Redesigning a minibinder against a corrinoid adenosyltransferase

The target was a corrinoid adenosyltransferase from Bacillota.

Target sequence: MSKIYTKTGDKGTTSLFGGSRVNKDSLKVEAYGTIDEVISYIGVAYSKIDVKELKEELNHIQKRLFTLGAELASDEKGMTYLKDLISKEDIESLEKLTDKYMDIAGPMTEFVIPGKNEASAHLHVARTIVRRAERRMVTLNAEQGLREEIRKYTNRLSDTLFAMARYLEETK

Starting binder sequence: SLKQKLRKFFAKNRSKLPFELFAIFYNIILASDDDDDDDDDDDDDDDESAEAFLEYIEEEYPDAFEEFLKE

In silico complex, binder last:
């Protein structure tokens, strides 16, 4: 439908928070657009889940992904205005969640075709999108540098989503 | 306060704003408020960040800025 508040059209560029101009097809724009997609797909899975604790954990991850997205949308100057950044504690939280849900799900003993549970299928889609975001971040880091915490959080998130999907698959 | 006006504006227009604008808004305005129900407008860091964000909106999203001024 109509967009009311889009950026002004110009010569295929946009500004990051902080003032730097980048091409609209730049790796930063692609990366934070992919993070938006992850947040949305986690939301689809969330709507299908009946386990309160898992829903709360997914909602918290979505909130942390807004902070990750804000950093990707900022240049160095813009980052000085942000109130929060992805931290080592955020990374550790994902590692603990992965361990928790893998322990519950147990070892894989048979080949499993995804799709046994609708919510877990959506979490697997989100996982693959996170892996795409990570590939963009590898290239972005090589070209411009990127904080280690963002790269590690994104890497761990794919594992966490896998573990949560396995949990749902094994307990239904 | 500026933060309160931004909060009202984003609440009204949430679905019409691009992701990056909402992500920055969440970081600067909403996330800090989840822990505290008081509005402390004399914190220089909070005011400075909200002002920098509004300037960004003015420069890059002039239609949104114009709508914000109607608040």
């Amino acid at each position: 439908m109509s967009k009311i508040y889009t950026k002004t059209g110009d010569k295929g560029t946009t500004s990051l928070f902080g003032g730097s101009r980048v091409n609209k097809d730049s790796l930063k724009v692609e990366a934070y657009g992919t993070i938006d997609e992850v947040i949305s797909y986690i939301g689809v899975a969330y709507s299908k889940i009946d386990v309160k604790e898992l829903k709360e954990e997914l909602n918290h991850i979505q909130k942390r992904l807004f902070t990750l997205g804000a950093e990707l949308a900022s240049d160095e100057k813009g980052m000085t205005y942000l109130k929060d950044l992805i931290s080592k504690e955020d990374i550790e939280s994902l590692e603990k969640l992965t361990d928790k849900y893998m322990d519950i799900a147990g070892p894989m003993t048979e080949f499993v075709i995804p799709g046994k549970n609708e919510a877990s299928a959506h979490l697997h889609v989100a996982r693959t999108i996170v892996r795409r975001a990570e590939r963009r971040m590898v290239t972005l880091n090589a070209e411009q540098g990127l904080r280690e915490e963002i790269r590690k959080y994104t890497n761990r998130l794919s594992d966490t989503l896998f573990a949560m999907a396995r949990y749902l698959e094994e307990t239904k | 306060s500026l933060k309160q006006k931004l909060r009202k504006f984003f609440a009204k227009n949430r679905s019409k704003l691009p992701f990056e604008l909402f992500a920055i808004f969440y970081n600067i305005i909403l996330a800090s408020d989840d822990d505290d129900d008081d509005d402390d407008d004399d914190d220089d860091d909070d005011d400075e960040s909200a002002e920098a964000f509004l300037e960004y909106i003015e420069e890059e999203y002039p239609d949104a800025f114009e709508e914000f001024l109607k608040e």

All structures and changes in binding described here were computed, and none was checked by experiment.

Round 1 made three swaps in the binder: E20K, F22E and Y61T. The resulting complex was predicted to hold about as tightly as the starting one. In the binder's second helix, Glu20 had formed a salt bridge with the target's Lys7. Lysine gave that up but hydrogen-bonded to the target's Thr14 and Ser15 backbone, and still lay against its Tyr32. Glu22 only grazed the target's Phe66, and Thr61 let go of its Thr6 and Lys7. The new polar contacts may have offset the lost packing. The starting design remained the current lead.

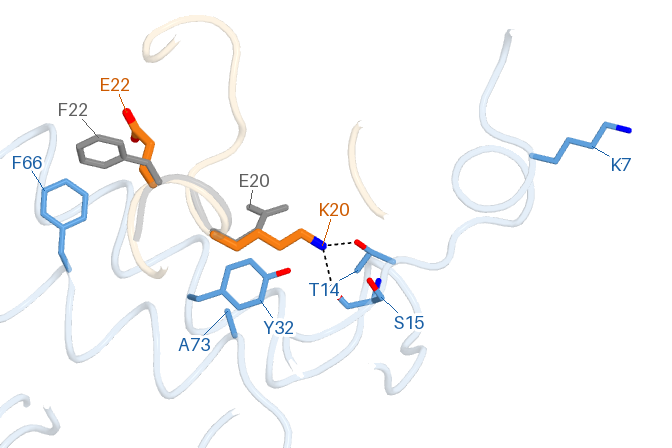
E20K and F22E near the target's Lys7, Thr14, Ser15, Tyr32 and Phe66, with old side chains in gray, new ones in orange and target residues in blue. Dashes in these pictures mark polar contacts in a single prediction; the text follows the consensus of the predictions, so the two can differ.

Round 2 tried F19L, N27L and D46N, and with these the binder's predicted hold loosened greatly. The variant could not be reliably placed on the target, so only the old contacts offered clues. The binder's Phe19 had rested on the target's Tyr32, Asp36, Ile39, Phe66 and Gly69. Its Asn27 had hydrogen-bonded to the backbone of the target's Lys83 and Asp84, which a leucine side chain cannot do, and its Asp46 had paired with that same lysine. Any of these losses could have mattered, and the swaps were dropped.

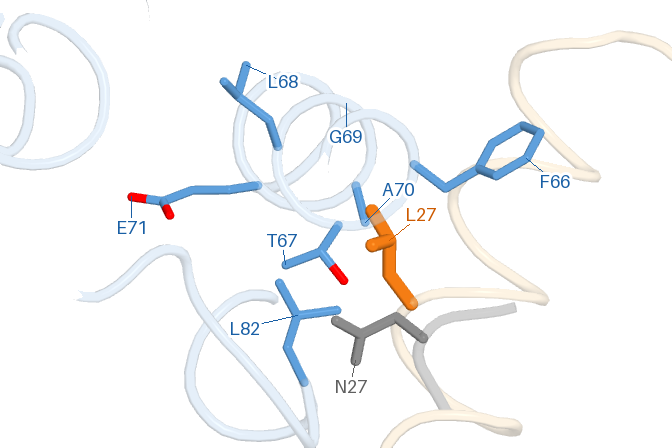
N27L laid onto the earlier design's pose, near the target's Phe66, Thr67, Ala70 and Leu82.

In round 3, F19R, E48L and Y61F made predicted binding weaker. The binder's Arg19 formed a salt bridge with the target's Asp36 but abandoned the rest of the patch that the phenyl ring had covered. Leu48 hardly reached the target's Tyr81, and Phe61 kept the target's Thr6 but lost its Lys7. An exposed ion pair was probably poor compensation for a well-seated ring, although the other swaps may have contributed. None was kept.

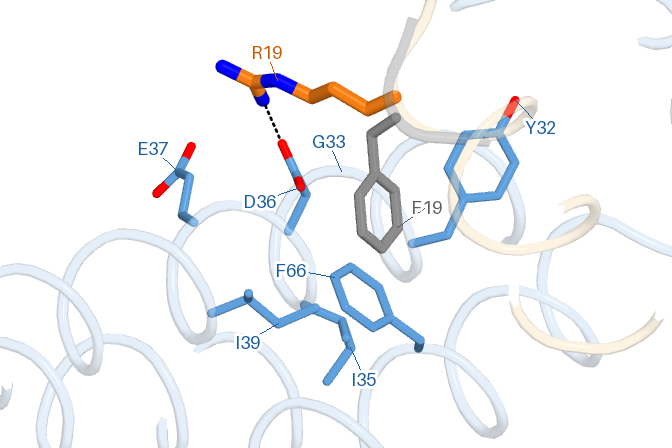
F19R among the target's Tyr32, Asp36, Ile39 and Phe66.

When round 4 introduced L17F, F22D and E60Q, the computed verdict was essentially no change. The binder's Phe17 lost the leucine's contact with the target's Tyr5, and Asp22 left the target's Phe66. In the third helix, Gln60 exchanged a salt bridge to the target's Arg21 for added hydrogen bonds around its Thr14 and Ser15. Position 22 had now taken both acidic residues without evident cost, suggesting that its ring was dispensable. The current lead stayed as it was.

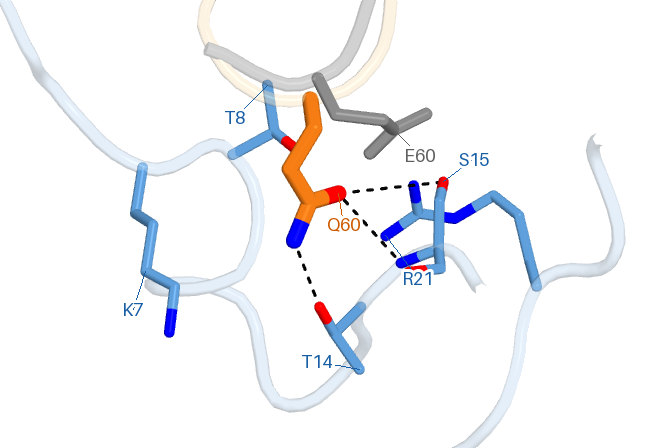
E60Q beside the target's Thr14, Ser15 and Arg21.

Bearing K3Y, A23L and F53L, the round 5 binder was predicted to bind more strongly. Its Ala23 had touched the target's Phe66 and Ala70, and leucine kept both while also reaching Gly69. Glycine and alanine leave a shallow hollow on a helix surface, which a larger nonpolar side chain can fill. That was the likeliest source of the gain, though it was not tested alone. The binder's position 3 made no lasting contact either way, and Leu53 only brushed the target's Phe17. This variant became the current lead, carrying all three swaps forward.

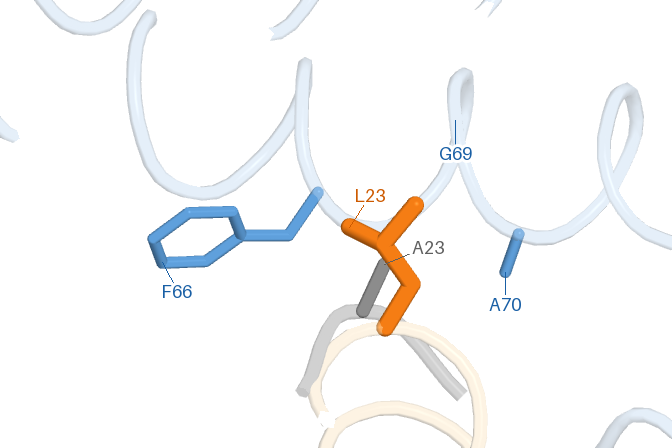
A23L against the target's Phe66, Gly69 and Ala70.

Round 6 brought K16L, E48N and E67Q, giving a complex modelled as about equally tight as the current lead. In the binder's first helix, Lys16 had only skimmed the target's N-terminal loop, whereas leucine lay against its Ser2 and Tyr5, with a main-chain hydrogen bond to the latter. The binder's Gln67, Phe9 and Asn13 also met that tyrosine, while Asn48 stayed marginal at the target's Tyr81. Extra contact with this probably flexible tail seemed to buy little, and the swaps were set aside.

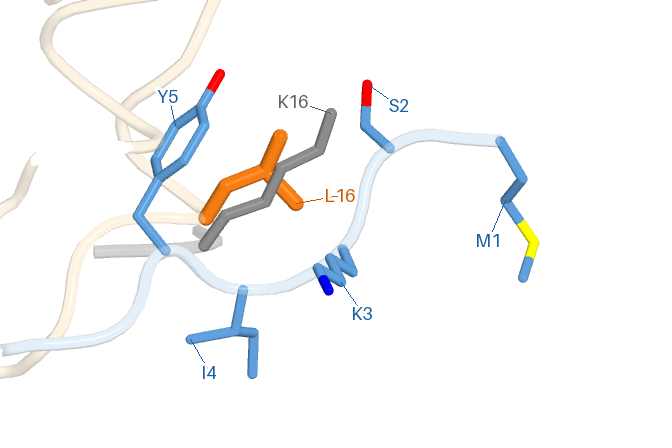
K16L alongside the target's N-terminal residues, Met1 to Tyr5.

With E20M, L23F and E60D in round 7, the binder's hold was predicted to loosen. Its Phe23 spread onto the target's Tyr32, Asp36 and Ile39, while its own Phe19 lost Ile39. The two rings may have been competing for one patch. Met20 added contact with the target's Ala73, and the shorter Asp60 kept the bonds to the target's Ser15 and Arg21 but lost a main-chain bond to its Lys7. Broader nonpolar contact had not meant a better fit, and the current lead stood.

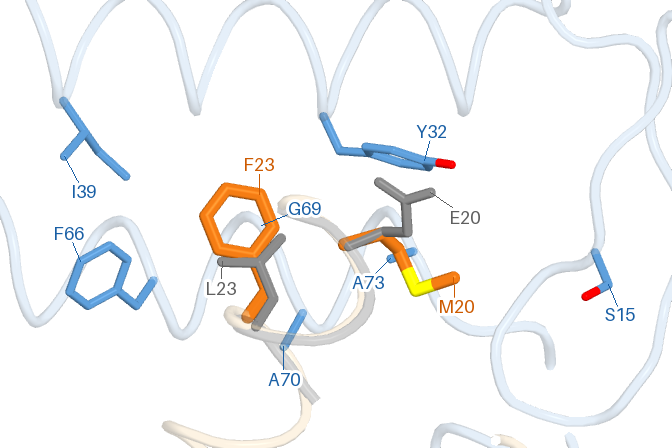
L23F and E20M near the target's Tyr32, Ile39, Phe66, Gly69, Ala70 and Ala73.

Round 8's F9H, E20D and Y26V made no real difference to predicted binding. The binder's Asp20 formed a salt bridge with the target's Lys7 and stayed on its Tyr32, while His9 scarcely touched the target's Tyr5. Valine at position 26 lost the tyrosine's packing on the target's Lys63 and Phe66. Either that ring contributed little or gains elsewhere masked its loss. The swaps were not retained.

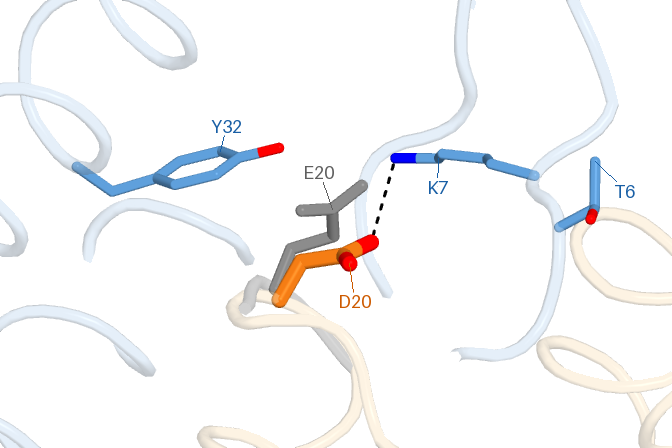
E20D near the target's Thr6, Lys7 and Tyr32.

Once K16R, I24V and Y56F were introduced in round 9, the prediction was again for little change. The binder's Arg16 engaged the target's Met1, Ser2 and Ile4. Val24 stayed on the target's Phe17 but no longer reached its Ala70. Lacking a hydroxyl, Phe56 lost a hydrogen bond to the target's Ser15 backbone, yet still covered that serine and the neighbouring Leu16 and Phe17, so the ring appeared to matter more than the hydroxyl. The current lead was unchanged.

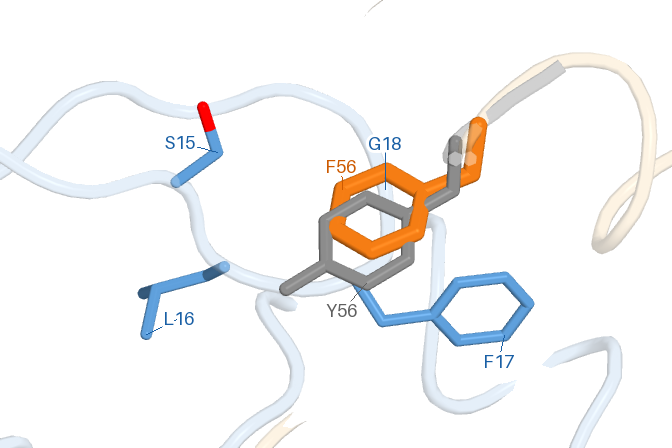
Y56F against the target's Ser15, Leu16 and Phe17.

Bearing I24V, Y26R and I29V, the round 10 binder was expected to bind the target more strongly. Its Val24 again kept only the target's Phe17. Arg26 lay on the target's Phe66, as arginine's long, flat-ended side chain can on a ring, but left its Lys63. Position 29 made no lasting contact before or after. Nearby, the binder's Phe19 gained the target's Phe66 while losing Tyr32, and its Asn27 settled against the target's Asp84. The helix may have seated better, but the contacts did not single out a cause. All three swaps passed into a new current lead.

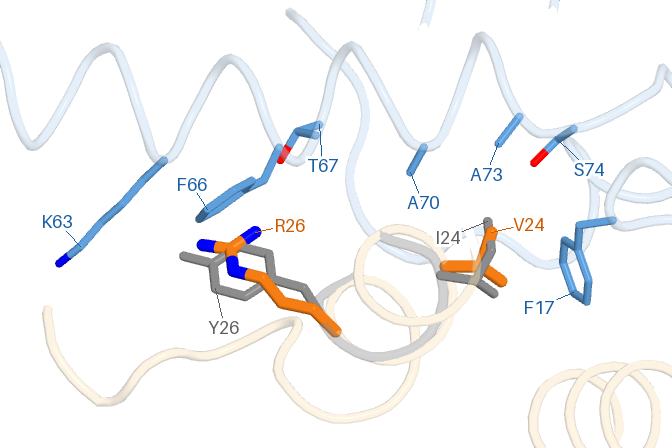
I24V and Y26R near the target's Phe17, Lys63, Phe66 and Ala70.

Round 11 tested Q4R, E20Q and D46E, and the complex was predicted to be about as tight as the current lead. The binder's Gln20 stayed on the target's Tyr32 and added hydrogen bonds to it, to Thr14 and to the Ser15 backbone. Glu46 lost the aspartate's contact with the target's Lys83, and position 4 remained off the interface. Hydrogen bonds at an exposed edge often just replace bonds to water, which might explain the flat result. Nothing was carried forward.

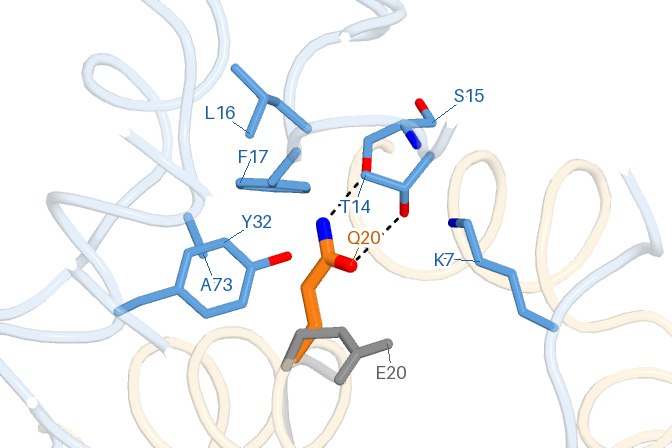
E20Q near the target's Thr14, Ser15 and Tyr32.

With A52V, E59I and A64G in round 12, the modelled hold loosened. The binder's Val52 touched the target's Phe17 and Tyr81, just as alanine had, and Ile59 was as peripheral as the glutamate before it. Gly64 lost contact with the target's Tyr5, as did the adjacent binder residue Asp63. Valine may have crowded the two rings, and both valine and glycine favor helices less than alanine does, but these explanations could not be separated. The swaps were discarded.

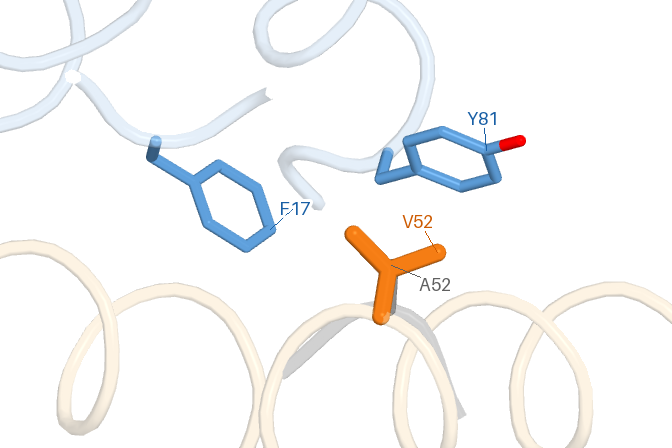
A52V beside the target's Phe17 and Tyr81.

In round 13, E20Q, F25M and Y56W left predicted binding much the same. The binder's Gln20 again hydrogen-bonded to the target's Tyr32 and Ser15 backbone, and position 25 stayed clear of the target. Trp56 lay on the target's Leu16 and Phe17 and bonded to the backbone of Ser15 and Leu16. That surface thus seemed able to take any of the three aromatic residues tried. The current lead remained in place.

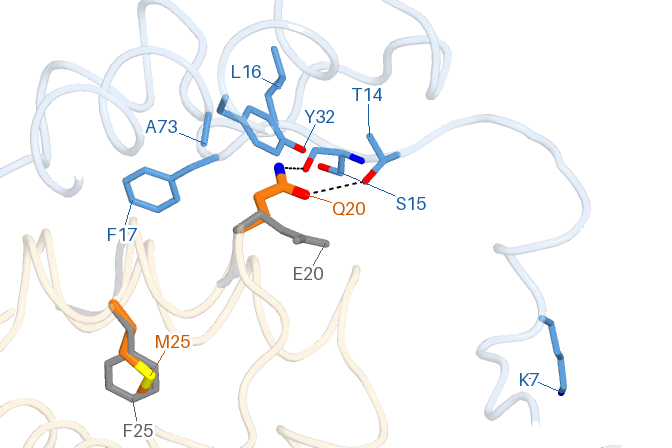
E20Q and F25M, shown with the target's Thr14, Ser15, Phe17 and Tyr32.

When round 14 introduced L17V, L53M and E67N, the computed verdict was a large impairment. The binder's Leu17 and Glu67 had both rested on the target's Tyr5, and neither shorter replacement did. Met53, like leucine, only grazed the target's Phe17. Losing the tyrosine contact at position 17 had been tolerated in round 4, so the contacts did not readily explain so large a drop. The binder's own packing may have suffered. None of these swaps was kept.

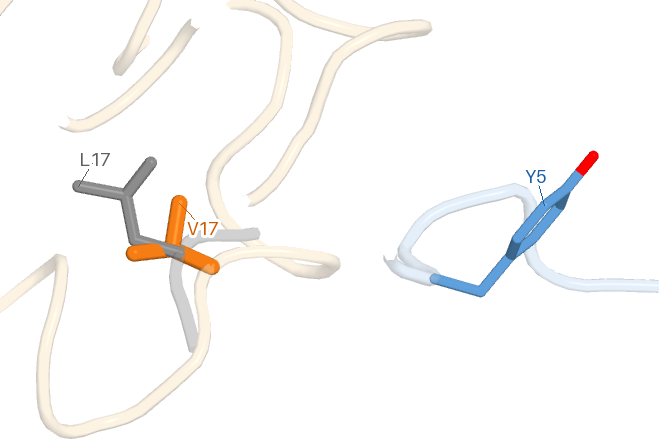
L17V near the target's Tyr5.

Bearing E20R, D35N and L53F, the round 15 binder was predicted to bind far less strongly. Its Arg20 hydrogen-bonded to the target's Thr14 and Ser15 backbone but brought a positive charge close to the target's Lys7. Asn35 lost a faint contact with the target's Lys63, and Phe53 hardly met the target's Phe17. Repulsion was plausible but not a full explanation, since lysine at position 20 had been tolerated in round 1. Arginine's bulk, or the restored ring at 53 in a changed binder, may also have counted. The swaps were rejected.

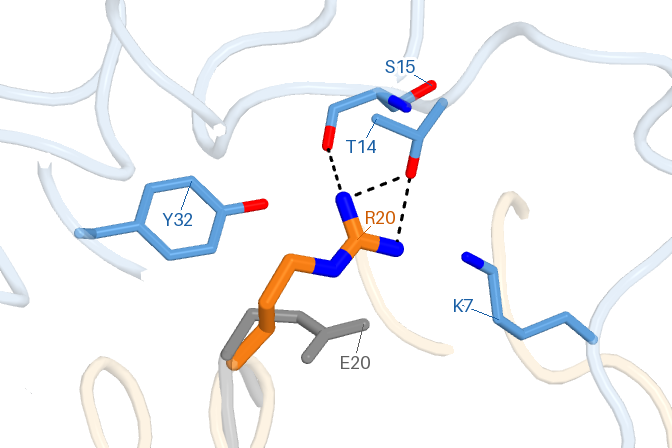
E20R near the target's Lys7, Thr14, Ser15 and Tyr32.

The best design overall was the one from round 10, carrying K3Y, A23L, I24V, Y26R, I29V and F53L. It had a confidently modelled interface and was predicted to bind better than the starting design.

Final binder sequence: SLYQKLRKFFAKNRSKLPFELFLVFRNIVLASDDDDDDDDDDDDDDDESAEALLEYIEEEYPDAFEEFLKE

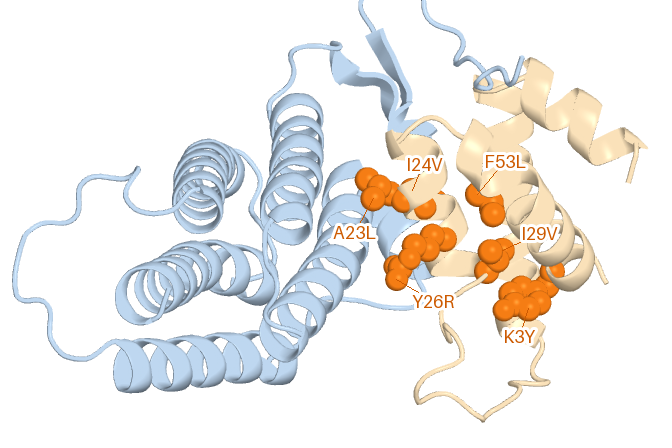
The final complex, with the target in pale blue, the binder in pale orange and side chains that differ from the start as orange spheres.

Taken together, the predictions favored a well-fitted nonpolar face on the binder's second helix, although every swap was made in company and individual preferences remained inferences. That face had phenylalanine at 19 on the target's Asp36, Ile39 and Phe66, and leucine at 23 over its Phe66, Gly69 and Ala70. Arginine at 26 suited the edge of this patch, and asparagine at 27 supplied hydrogen bonds to the backbone of the target's Lys83 and Asp84. Around the target's Phe17, the favored arrangement was valine at binder position 24, isoleucine at 28, a small alanine at 52 and an aromatic ring at 56. The binder's Ser49 held the target's Tyr81, and its Glu60 met the target's Ser15 and Arg21.

Binder position 20 accepted several polar residues and position 22 accepted acids, while added contacts with the target's N-terminal tail brought no clear predicted gain by themselves. The predictions argued against replacing the binder's Phe19 or Asn27, and against a second ring at 23 or arginine at 20. They also gave reason for caution with valine at 17 or 52, glycine at 64, and moving away from leucine at 53 once the improved second helix was in place.